Engineer: Which surface does this nanobody cover on its target, an HMA domain-containing protein from Rhodobacterales?

The target, possibly one domain of the full protein: MKTLMIFSVPKMTCGHCISAIEKGIKAKGPSAVIATDLDLYLVTVQSTLEQAAVRQTIVDAGYDASVA

The starting nanobody: EVQLVESGGGLVEAGGSLRLSCVASGLTSSRVVMAWFRQVPGQEREFVSHIYWRHGITYYADSVKGRFTISRDNAKNAMYLQMNELKPDDTAVYYCAAEEDVTEITEGPEDYRFWGQGTQVTVSS

Predicted structure:
């Protein structure tokens, strides 16, 4: 079971982007812990949600995402 | 070369507290996870806690949640485990572990390449 996942999100360039991604992930897993790195374009998620589901949530928020 | 050195183990009465330290050197990645595992002779290493270094994101095994706190000191390259309300079942050798260039992590010891030599914690009743 994965507990920490890191995604590359190259188009994540601003605070609004971060808020949209966090909101989407929290809607699926309210206990998820999310951190972002604008300088590295990384989204880090601690959750028991499936990795593919988390990636798709980031994509649904409007941002291409891949496993880092 | 990565080196991890644990310290702070010892003998303590049940209900007591100990603080473990792990000092790391040689880690160069921006995506590091450090963890505590513990092992009783004859058993597999058991996950205790981890911290994602860059953001300080922590995770705990259910058996220690609420009693143990993992933390870091970036200036000293040190990770700590504050163990409160210790029970005889917490008796084990505690190991510091680390992994670099992390893309995902589980509770499995196989996710970590770098290990310290361990520090003994003994909780008497």
């Amino acid at each position: 079971m994965k507990t920490l996942m890191i995604f590359s999100v190259p188009k994540m360039t601003c605070g609004h982007c971060i808020s949209a991604i966090e909101k989407g992930i929290k809607a699926k897993g309210p206990s998820a812990v999310i951190a972002t790195d604008l300088d590295l374009y990384l989204v880090t998620v601690q959750s028991t949600l499936e990795q593919a589901a988390v990636r798709q949530t980031i994509v649904d928020a409007g941002y291409d995402a891949s496993v880092a | 070369e990565v080196q991890l050195v644990e310290s702070g183990g010892g003998l303590v009465e049940a209900g007591g507290s100990l603080r473990l330290s792990c000092v790391a050197s040689g880690l160069t990645s921006s995506r590091v996870v450090m963890a505590w595992f513990r092992q009783v002779p004859g058993q597999e290493r058991e996950f205790v806690s981890h911290i994602y270094w860059r953001h300080g994101i922590t995770y705990y095994a259910d058996s220690v949640k609420g009693r143990f706190t993992i933390s870091r000191d970036n200036a000293k390259n040190a990770m700590y485990l504050q163990m409160n309300e210790l029970k005889p079942d917490d008796t084990a050798v505690y190991y510091c572990a680390a992994e670099e260039d992390v893309t995902e992590i589980t509770e499995g010891p196989e996710d970590y390449r770098f290990w310290g030599q361990g520090t003994q914690v003994t909780v008497s009743s």

Analyst: It covers a face and edge of the target's beta sheet. CDR1 and CDR2 lie over a patch formed by target L4, I6, L42 and T44, with CDR2 also reaching D37, D39 and Q46. CDR3 pairs backbone to backbone with the strand running from target T3 to I6. Numbering is sequential along each chain and follows no antibody scheme. All structures and binding outcomes here are computed estimates, with nothing measured.

Engineer: Is binding impaired by H50->F, in CDR2?

Analyst: Yes, severely, in the prediction. H50 hydrogen-bonds to target Q46, whereas the phenylalanine variant finds no reliable binding pose. Its ring has no polar atoms to offer the glutamine, which probably contributes.

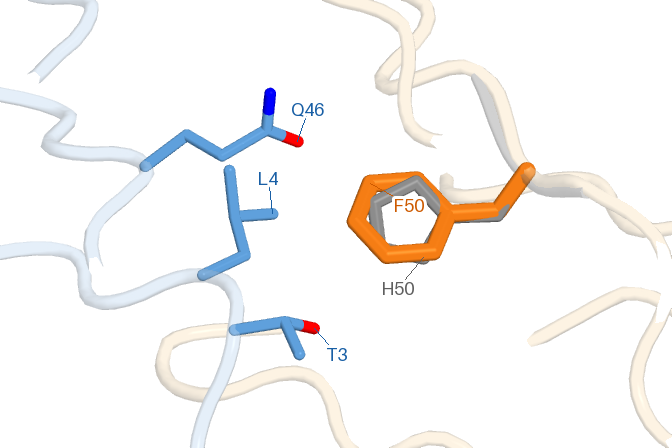
H50->F overlaid on the earlier pose near target T3, L4 and Q46, with the old side chain gray, the new one orange and target residues blue. Dashes in these pictures mark polar contacts in a single prediction; the text follows the consensus of the predictions, so the two can differ.

Engineer: Would you keep the T103->S variant, in CDR3, or drop it?

Analyst: Keep it; predicted binding improves greatly, making it the incumbent, our best design so far. Serine retains the backbone pairing with target I6 and replaces threonine's packing on target A68 with a hydrogen bond to that residue's backbone. Binder R31 now reaches A68 too, though binder E104 loses its hydrogen bond to target Q51. Shedding a methyl group may let the hydroxyl settle into place.

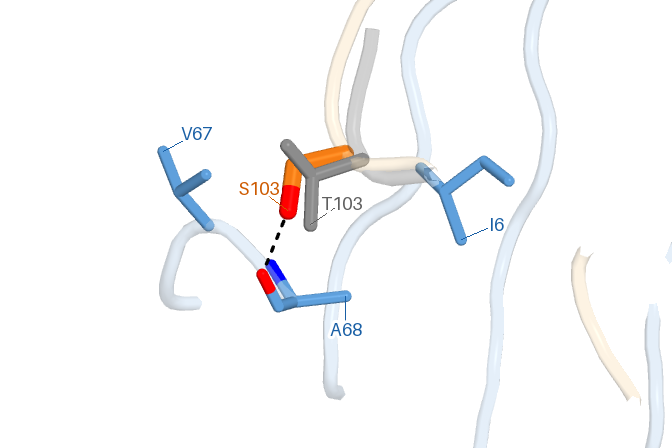
T103->S beside target I6, V67 and A68.

Engineer: Does I105->R, also in CDR3, leave the target bound more firmly than the incumbent does?

Analyst: No, much less firmly, by the prediction. I105 pairs its backbone with target L4, and with arginine no trustworthy pose emerges. A long, charged side chain may be hard to accommodate while the backbones stay paired.

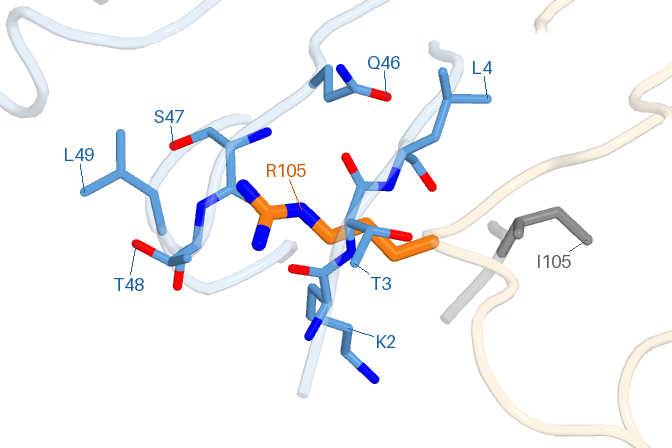
I105->R overlaid on the earlier pose, with target K2, T3, L4, Q46, S47, T48 and L49.

Engineer: Is binding impaired by Y52->F, in CDR2?

Analyst: Yes, it's predicted to be weaker. Either ring rests on target L4, I6 and T44, but the neighbours shift. Binder H55 and I57 gain contacts with T44, and I57 with target A35, while binder T58 loses its backbone hydrogen bond to target Q46. The tyrosine hydroxyl may help position the loop.

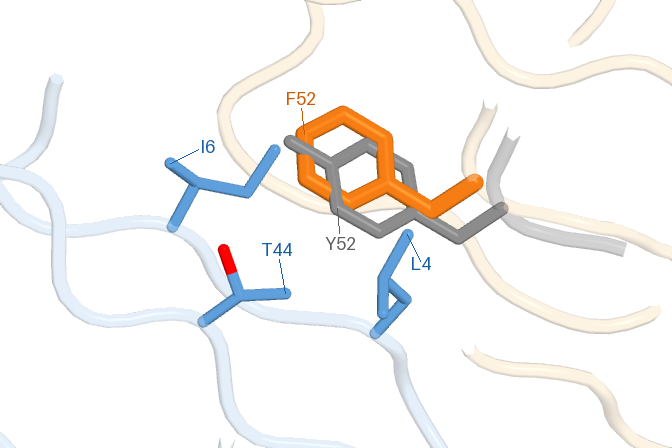
Y52->F against target L4, I6 and T44.

Engineer: Would you keep or drop E107->M, in CDR3?

Analyst: Drop it; modelled binding suffers badly. Glutamate lies against target M1, while methionine only grazes M1 and T3. Binder E104 regains its hydrogen bond to target Q51 and binder T106 meets target K2, so the contacts don't explain so large a loss.

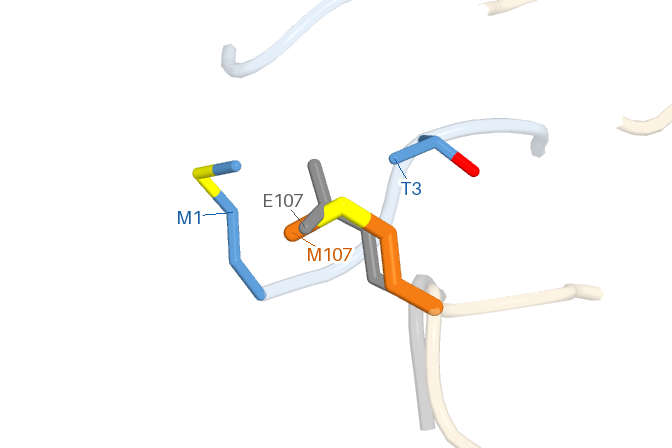
E107->M near target M1 and T3.

Engineer: I'm curious whether V102->W, in CDR3, holds the target more firmly.

Analyst: No, less firmly, as computed. Valine touches target I6, and tryptophan spreads across L4, M5 and I6. However, binder R31 comes off target L42 and A68, and binder Y52 comes off I6. The big ring seems to gain its contacts by displacing its neighbours.

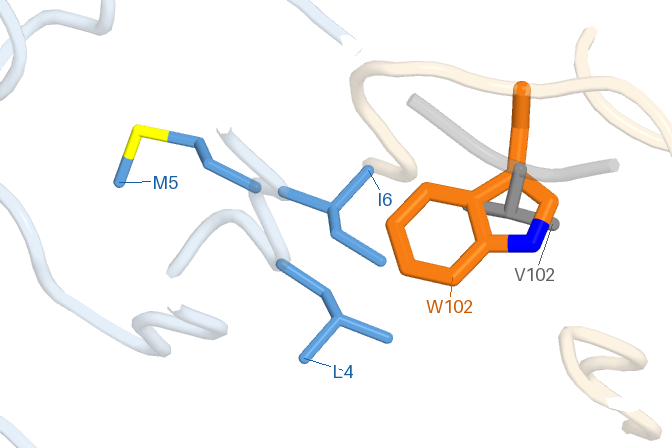
V102->W against target L4, M5 and I6.

Engineer: Does I105->W impair binding?

Analyst: Yes, the predicted loss is large. Where isoleucine pairs with the backbone of target L4, tryptophan, like arginine, gives no dependable pose. Charge therefore can't be the whole story. Both replacements are larger and lack isoleucine's beta branching, which favors strand geometry.

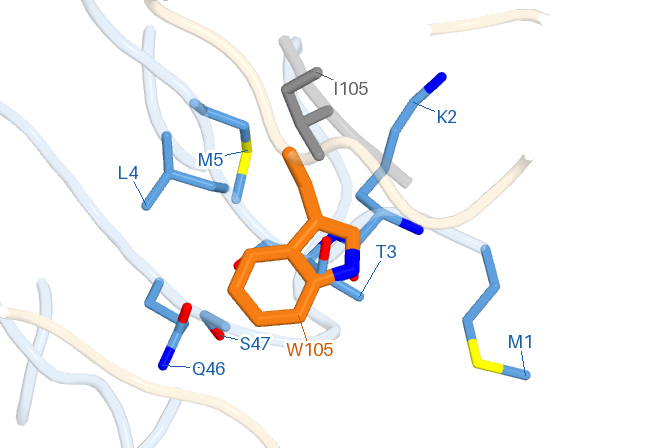
I105->W overlaid on the earlier pose, with target M1, K2, T3, L4, M5, Q46 and S47.

Engineer: Is I57->Y, in CDR2, one to keep or drop?

Analyst: Drop it; expected binding falls sharply. Isoleucine nestles against target V33 and Q46. Tyrosine leaves both for target A35, which binder H55 then stops touching. The ring probably doesn't fit the space that isoleucine fills.

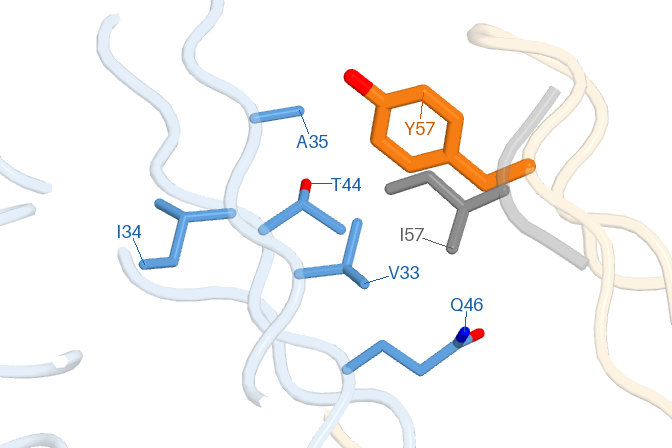
I57->Y among target V33, I34, A35, T44 and Q46.

Engineer: And does I57->V give a firmer hold than the incumbent?

Analyst: No, a far looser one is predicted. Valine still touches target Q46 but falls short of V33, and new packing of binder I105 on target L4 doesn't compensate. Both the larger and the smaller replacement lose V33, suggesting that this site needs isoleucine's particular reach and shape.

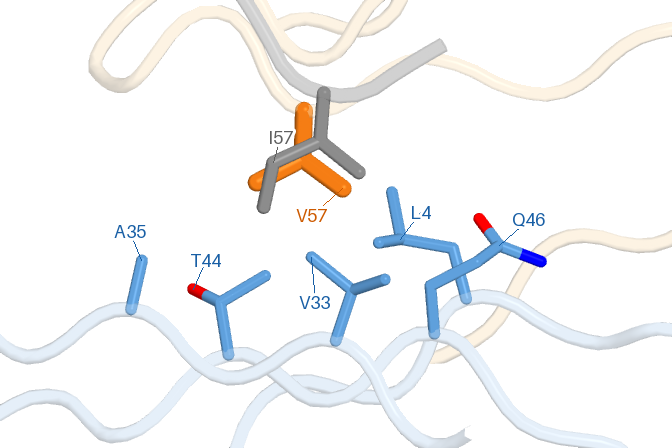
I57->V among target L4, V33, A35, T44 and Q46.

Engineer: Is binding impaired by S103->R?

Analyst: Yes, heavily, in the model. Arginine keeps the hydrogen bonds to the backbones of target I6 and A68, and adds packing on A68. But binder R31 loses target L42 and A68, and binder V102 loses I6. Since serine also beats threonine, I infer that bulk here crowds the surrounding residues.

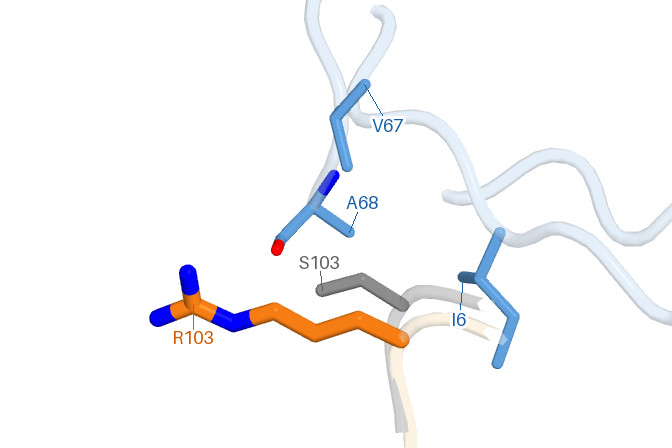
S103->R beside target I6, V67 and A68.

Engineer: Would you keep E104->K, in CDR3, or drop it?

Analyst: Drop it; computed binding suffers greatly. The incumbent's glutamate only brushes target L4, M5 and Q51, yet lysine leaves no credible pose. A positive charge near target K2 may be unwelcome, though without a pose that is conjecture.

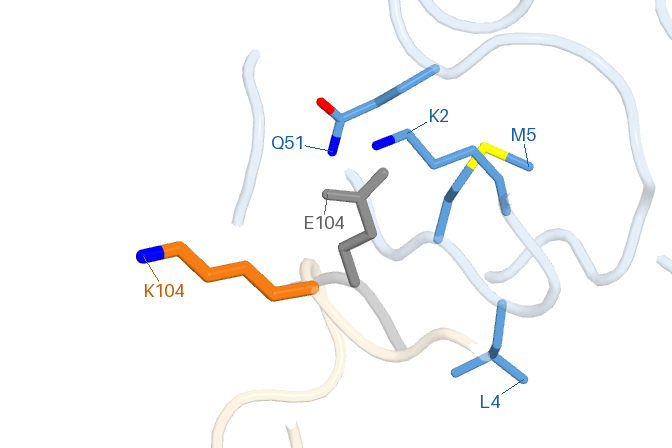
E104->K overlaid on the earlier pose, with target K2, L4, M5 and Q51.

Engineer: I'd appreciate your view on whether R54->H, in CDR2, binds the target more firmly.

Analyst: No, far less firmly, the prediction says. Arginine forms salt bridges with target D37 and D39 and leans on D37 and L40. Histidine, shorter and mostly neutral, manages only a hydrogen bond to D37. Binder H55 loses its own bond to D37, and binder R31 and V102 lose target A68 and I6, respectively. This acidic patch appears to need a long, positive partner.

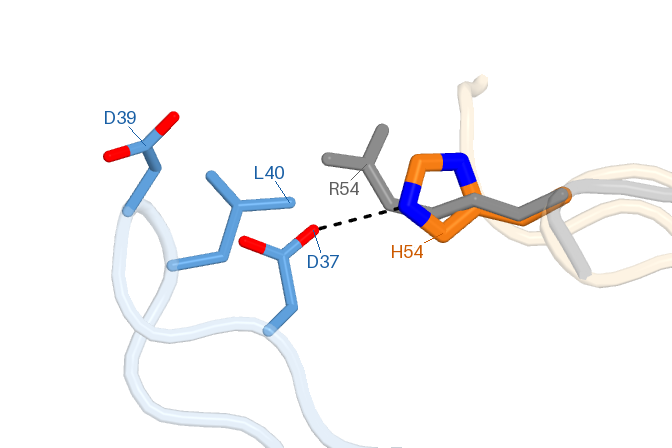
R54->H facing target D37, D39 and L40.

Engineer: Does S30->P, in CDR1, impair binding?

Analyst: Not at all; predicted binding is enhanced, and this variant becomes the incumbent. Serine hardly reaches target L40, whereas proline's nonpolar ring sits against it. Proline may also stiffen the loop in a useful shape.

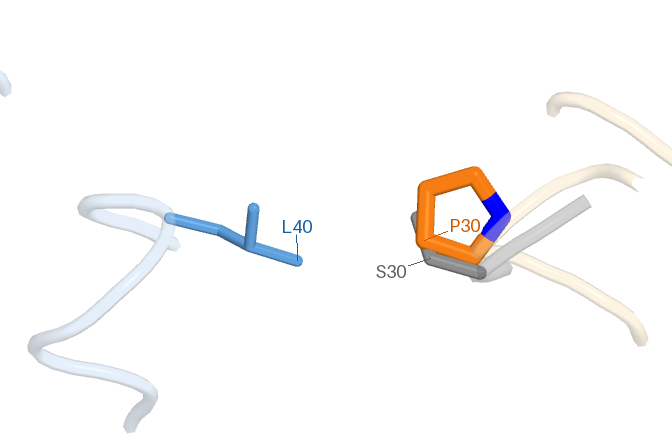
S30->P next to target L40.

Engineer: Would you keep or drop E104->I?

Analyst: Keep it; modelled binding improves, so it joins S103 and P30 in the incumbent. Glutamate at this stage rests only on target T3, while isoleucine extends that contact to M5 and Q51. Given the lysine result, the site seems to favor a branched, nonpolar side chain over either charge.

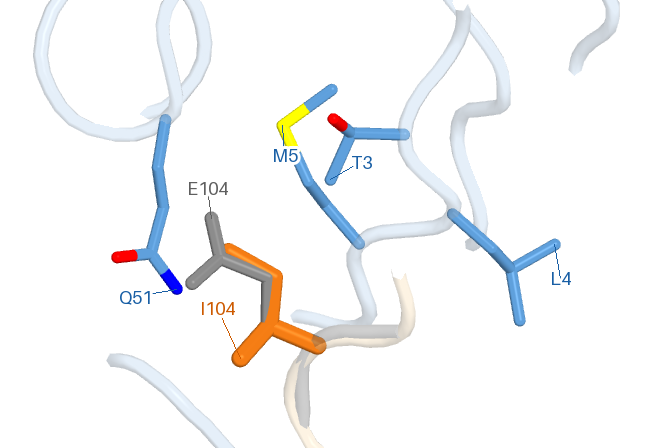
E104->I against target T3, L4, M5 and Q51.

Engineer: On this updated incumbent, does Y52->F hold the target more firmly?

Analyst: No, again less firmly in the prediction. The ring still covers target L4, I6 and T44, and binder I57 gains target A35 and T44. But binder T58 and Y59 lose hydrogen bonds to target Q46 and the K2 backbone, respectively, and binder E107 leaves target M1. The repeated loss at T58 supports an indirect role for the hydroxyl.

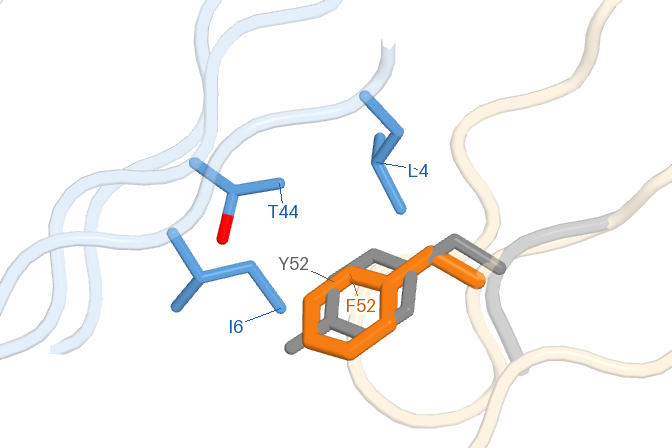
Y52->F against target L4, I6 and T44.

Engineer: Is binding impaired by R31->S, in CDR1?

Analyst: Yes, the computed drop is steep. Arginine stretches across target I6, L42 and A68, while serine only skims I6. Binder S103 also loses its hydrogen bond to A68, and extra packing by binder I57 and I105 doesn't make up for it. This arginine forms no salt bridge, so its value probably lies in its reach.

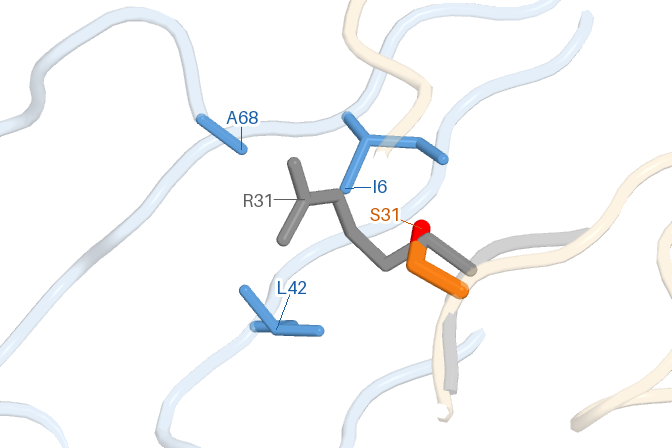
R31->S near target I6, L42 and A68.

Engineer: Would you keep R31->N or drop it?

Analyst: Drop it; predicted binding is far poorer. Arginine's coverage of target I6, L42 and A68 gives way to no convincing pose at all. Like serine, asparagine is presumably too short and polar to cover those nonpolar residues.

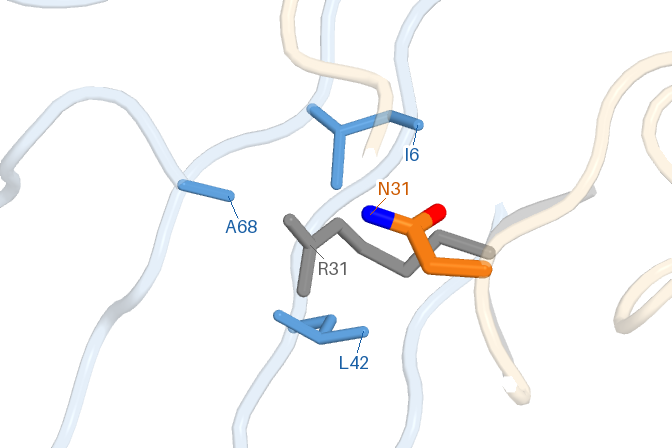
R31->N overlaid on the earlier pose, with target I6, L42 and A68.

Engineer: I'm curious whether Y59->S, in CDR2, leaves the target more firmly bound.

Analyst: No, about as firmly, in the model, so the incumbent stays. Tyrosine hydrogen-bonds to the backbone of target K2 and lies against K2 and Q46. Serine scarcely touches either, while binder T106 picks up target M1. The tyrosine's contacts apparently add little or are readily offset.

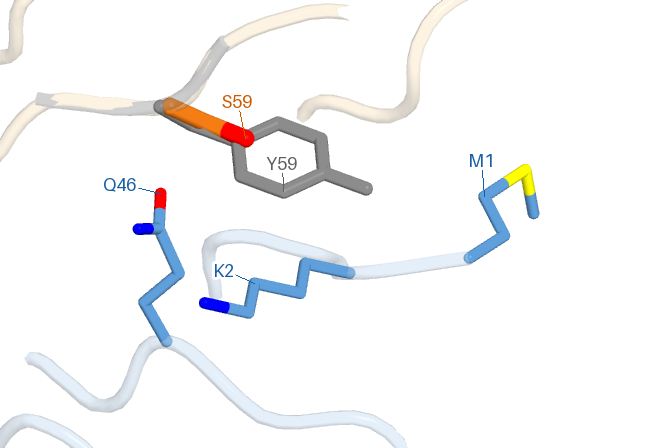
Y59->S near target M1, K2 and Q46.

Engineer: Is binding impaired by E107->S?

Analyst: No, it's predicted to be preserved, with no gain to carry forward. Glutamate's packing on target M1 dwindles to a light touch on M1 and K2, while binder Y59 gains M1 and binder I105 packs against target L4. The negative charge thus looks dispensable, and losing it is unlikely to explain methionine's poor result.

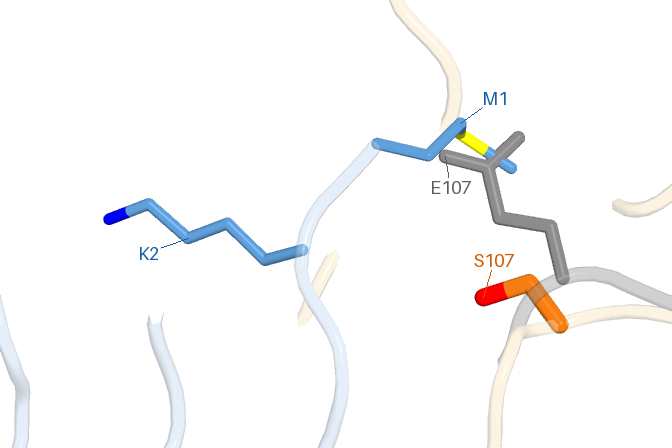
E107->S near target M1 and K2.

Engineer: Which design comes out best overall?

Analyst: The one carrying T103->S, S30->P and E104->I. It is predicted to bind far better than the start, with a confidently modelled interface.

Its sequence: EVQLVESGGGLVEAGGSLRLSCVASGLTSPRVVMAWFRQVPGQEREFVSHIYWRHGITYYADSVKGRFTISRDNAKNAMYLQMNELKPDDTAVYYCAAEEDVSIITEGPEDYRFWGQGTQVTVSS

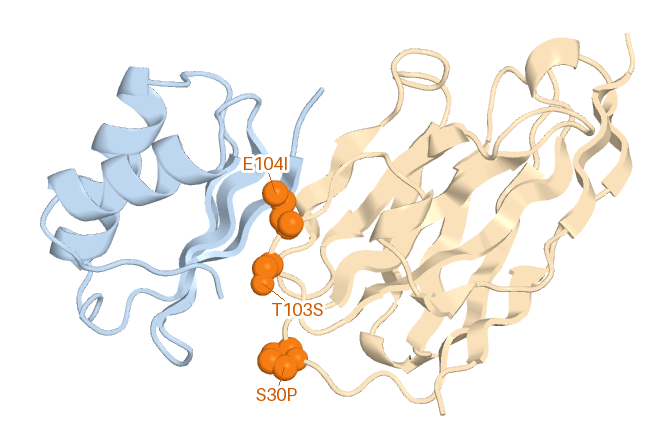
The whole final complex, with the target pale blue, the binder pale orange and side chains that differ from the start shown as orange spheres.

Engineer: So what does this target want from a binder?

Analyst: The predictions favor a CDR3 that pairs with the backbone of target L4 and I6, using modestly sized side chains. That means valine at binder 102, a small serine at 103 to hydrogen-bond with target A68, nonpolar isoleucine at 104 against target T3, M5 and Q51, and isoleucine at 105.

Across the sheet face, they favor binder P30 on target L40, the long R31 over target I6, L42 and A68, and Y52, hydroxyl included, on target L4, I6 and T44. Binder I57 should reach target V33, H50 should hydrogen-bond to target Q46, and R54 should pair its charge with target D37 and D39.

Binder positions 59 and 107 each tolerate serine. The predictions argue against bulky replacements at 57, 102, 103 and 105, shorter side chains at 31, 54 and 57, phenylalanine at 50 or 52, lysine at 104 and methionine at 107. An added contact seems to be a poor bargain when it pushes the neighbours off theirs.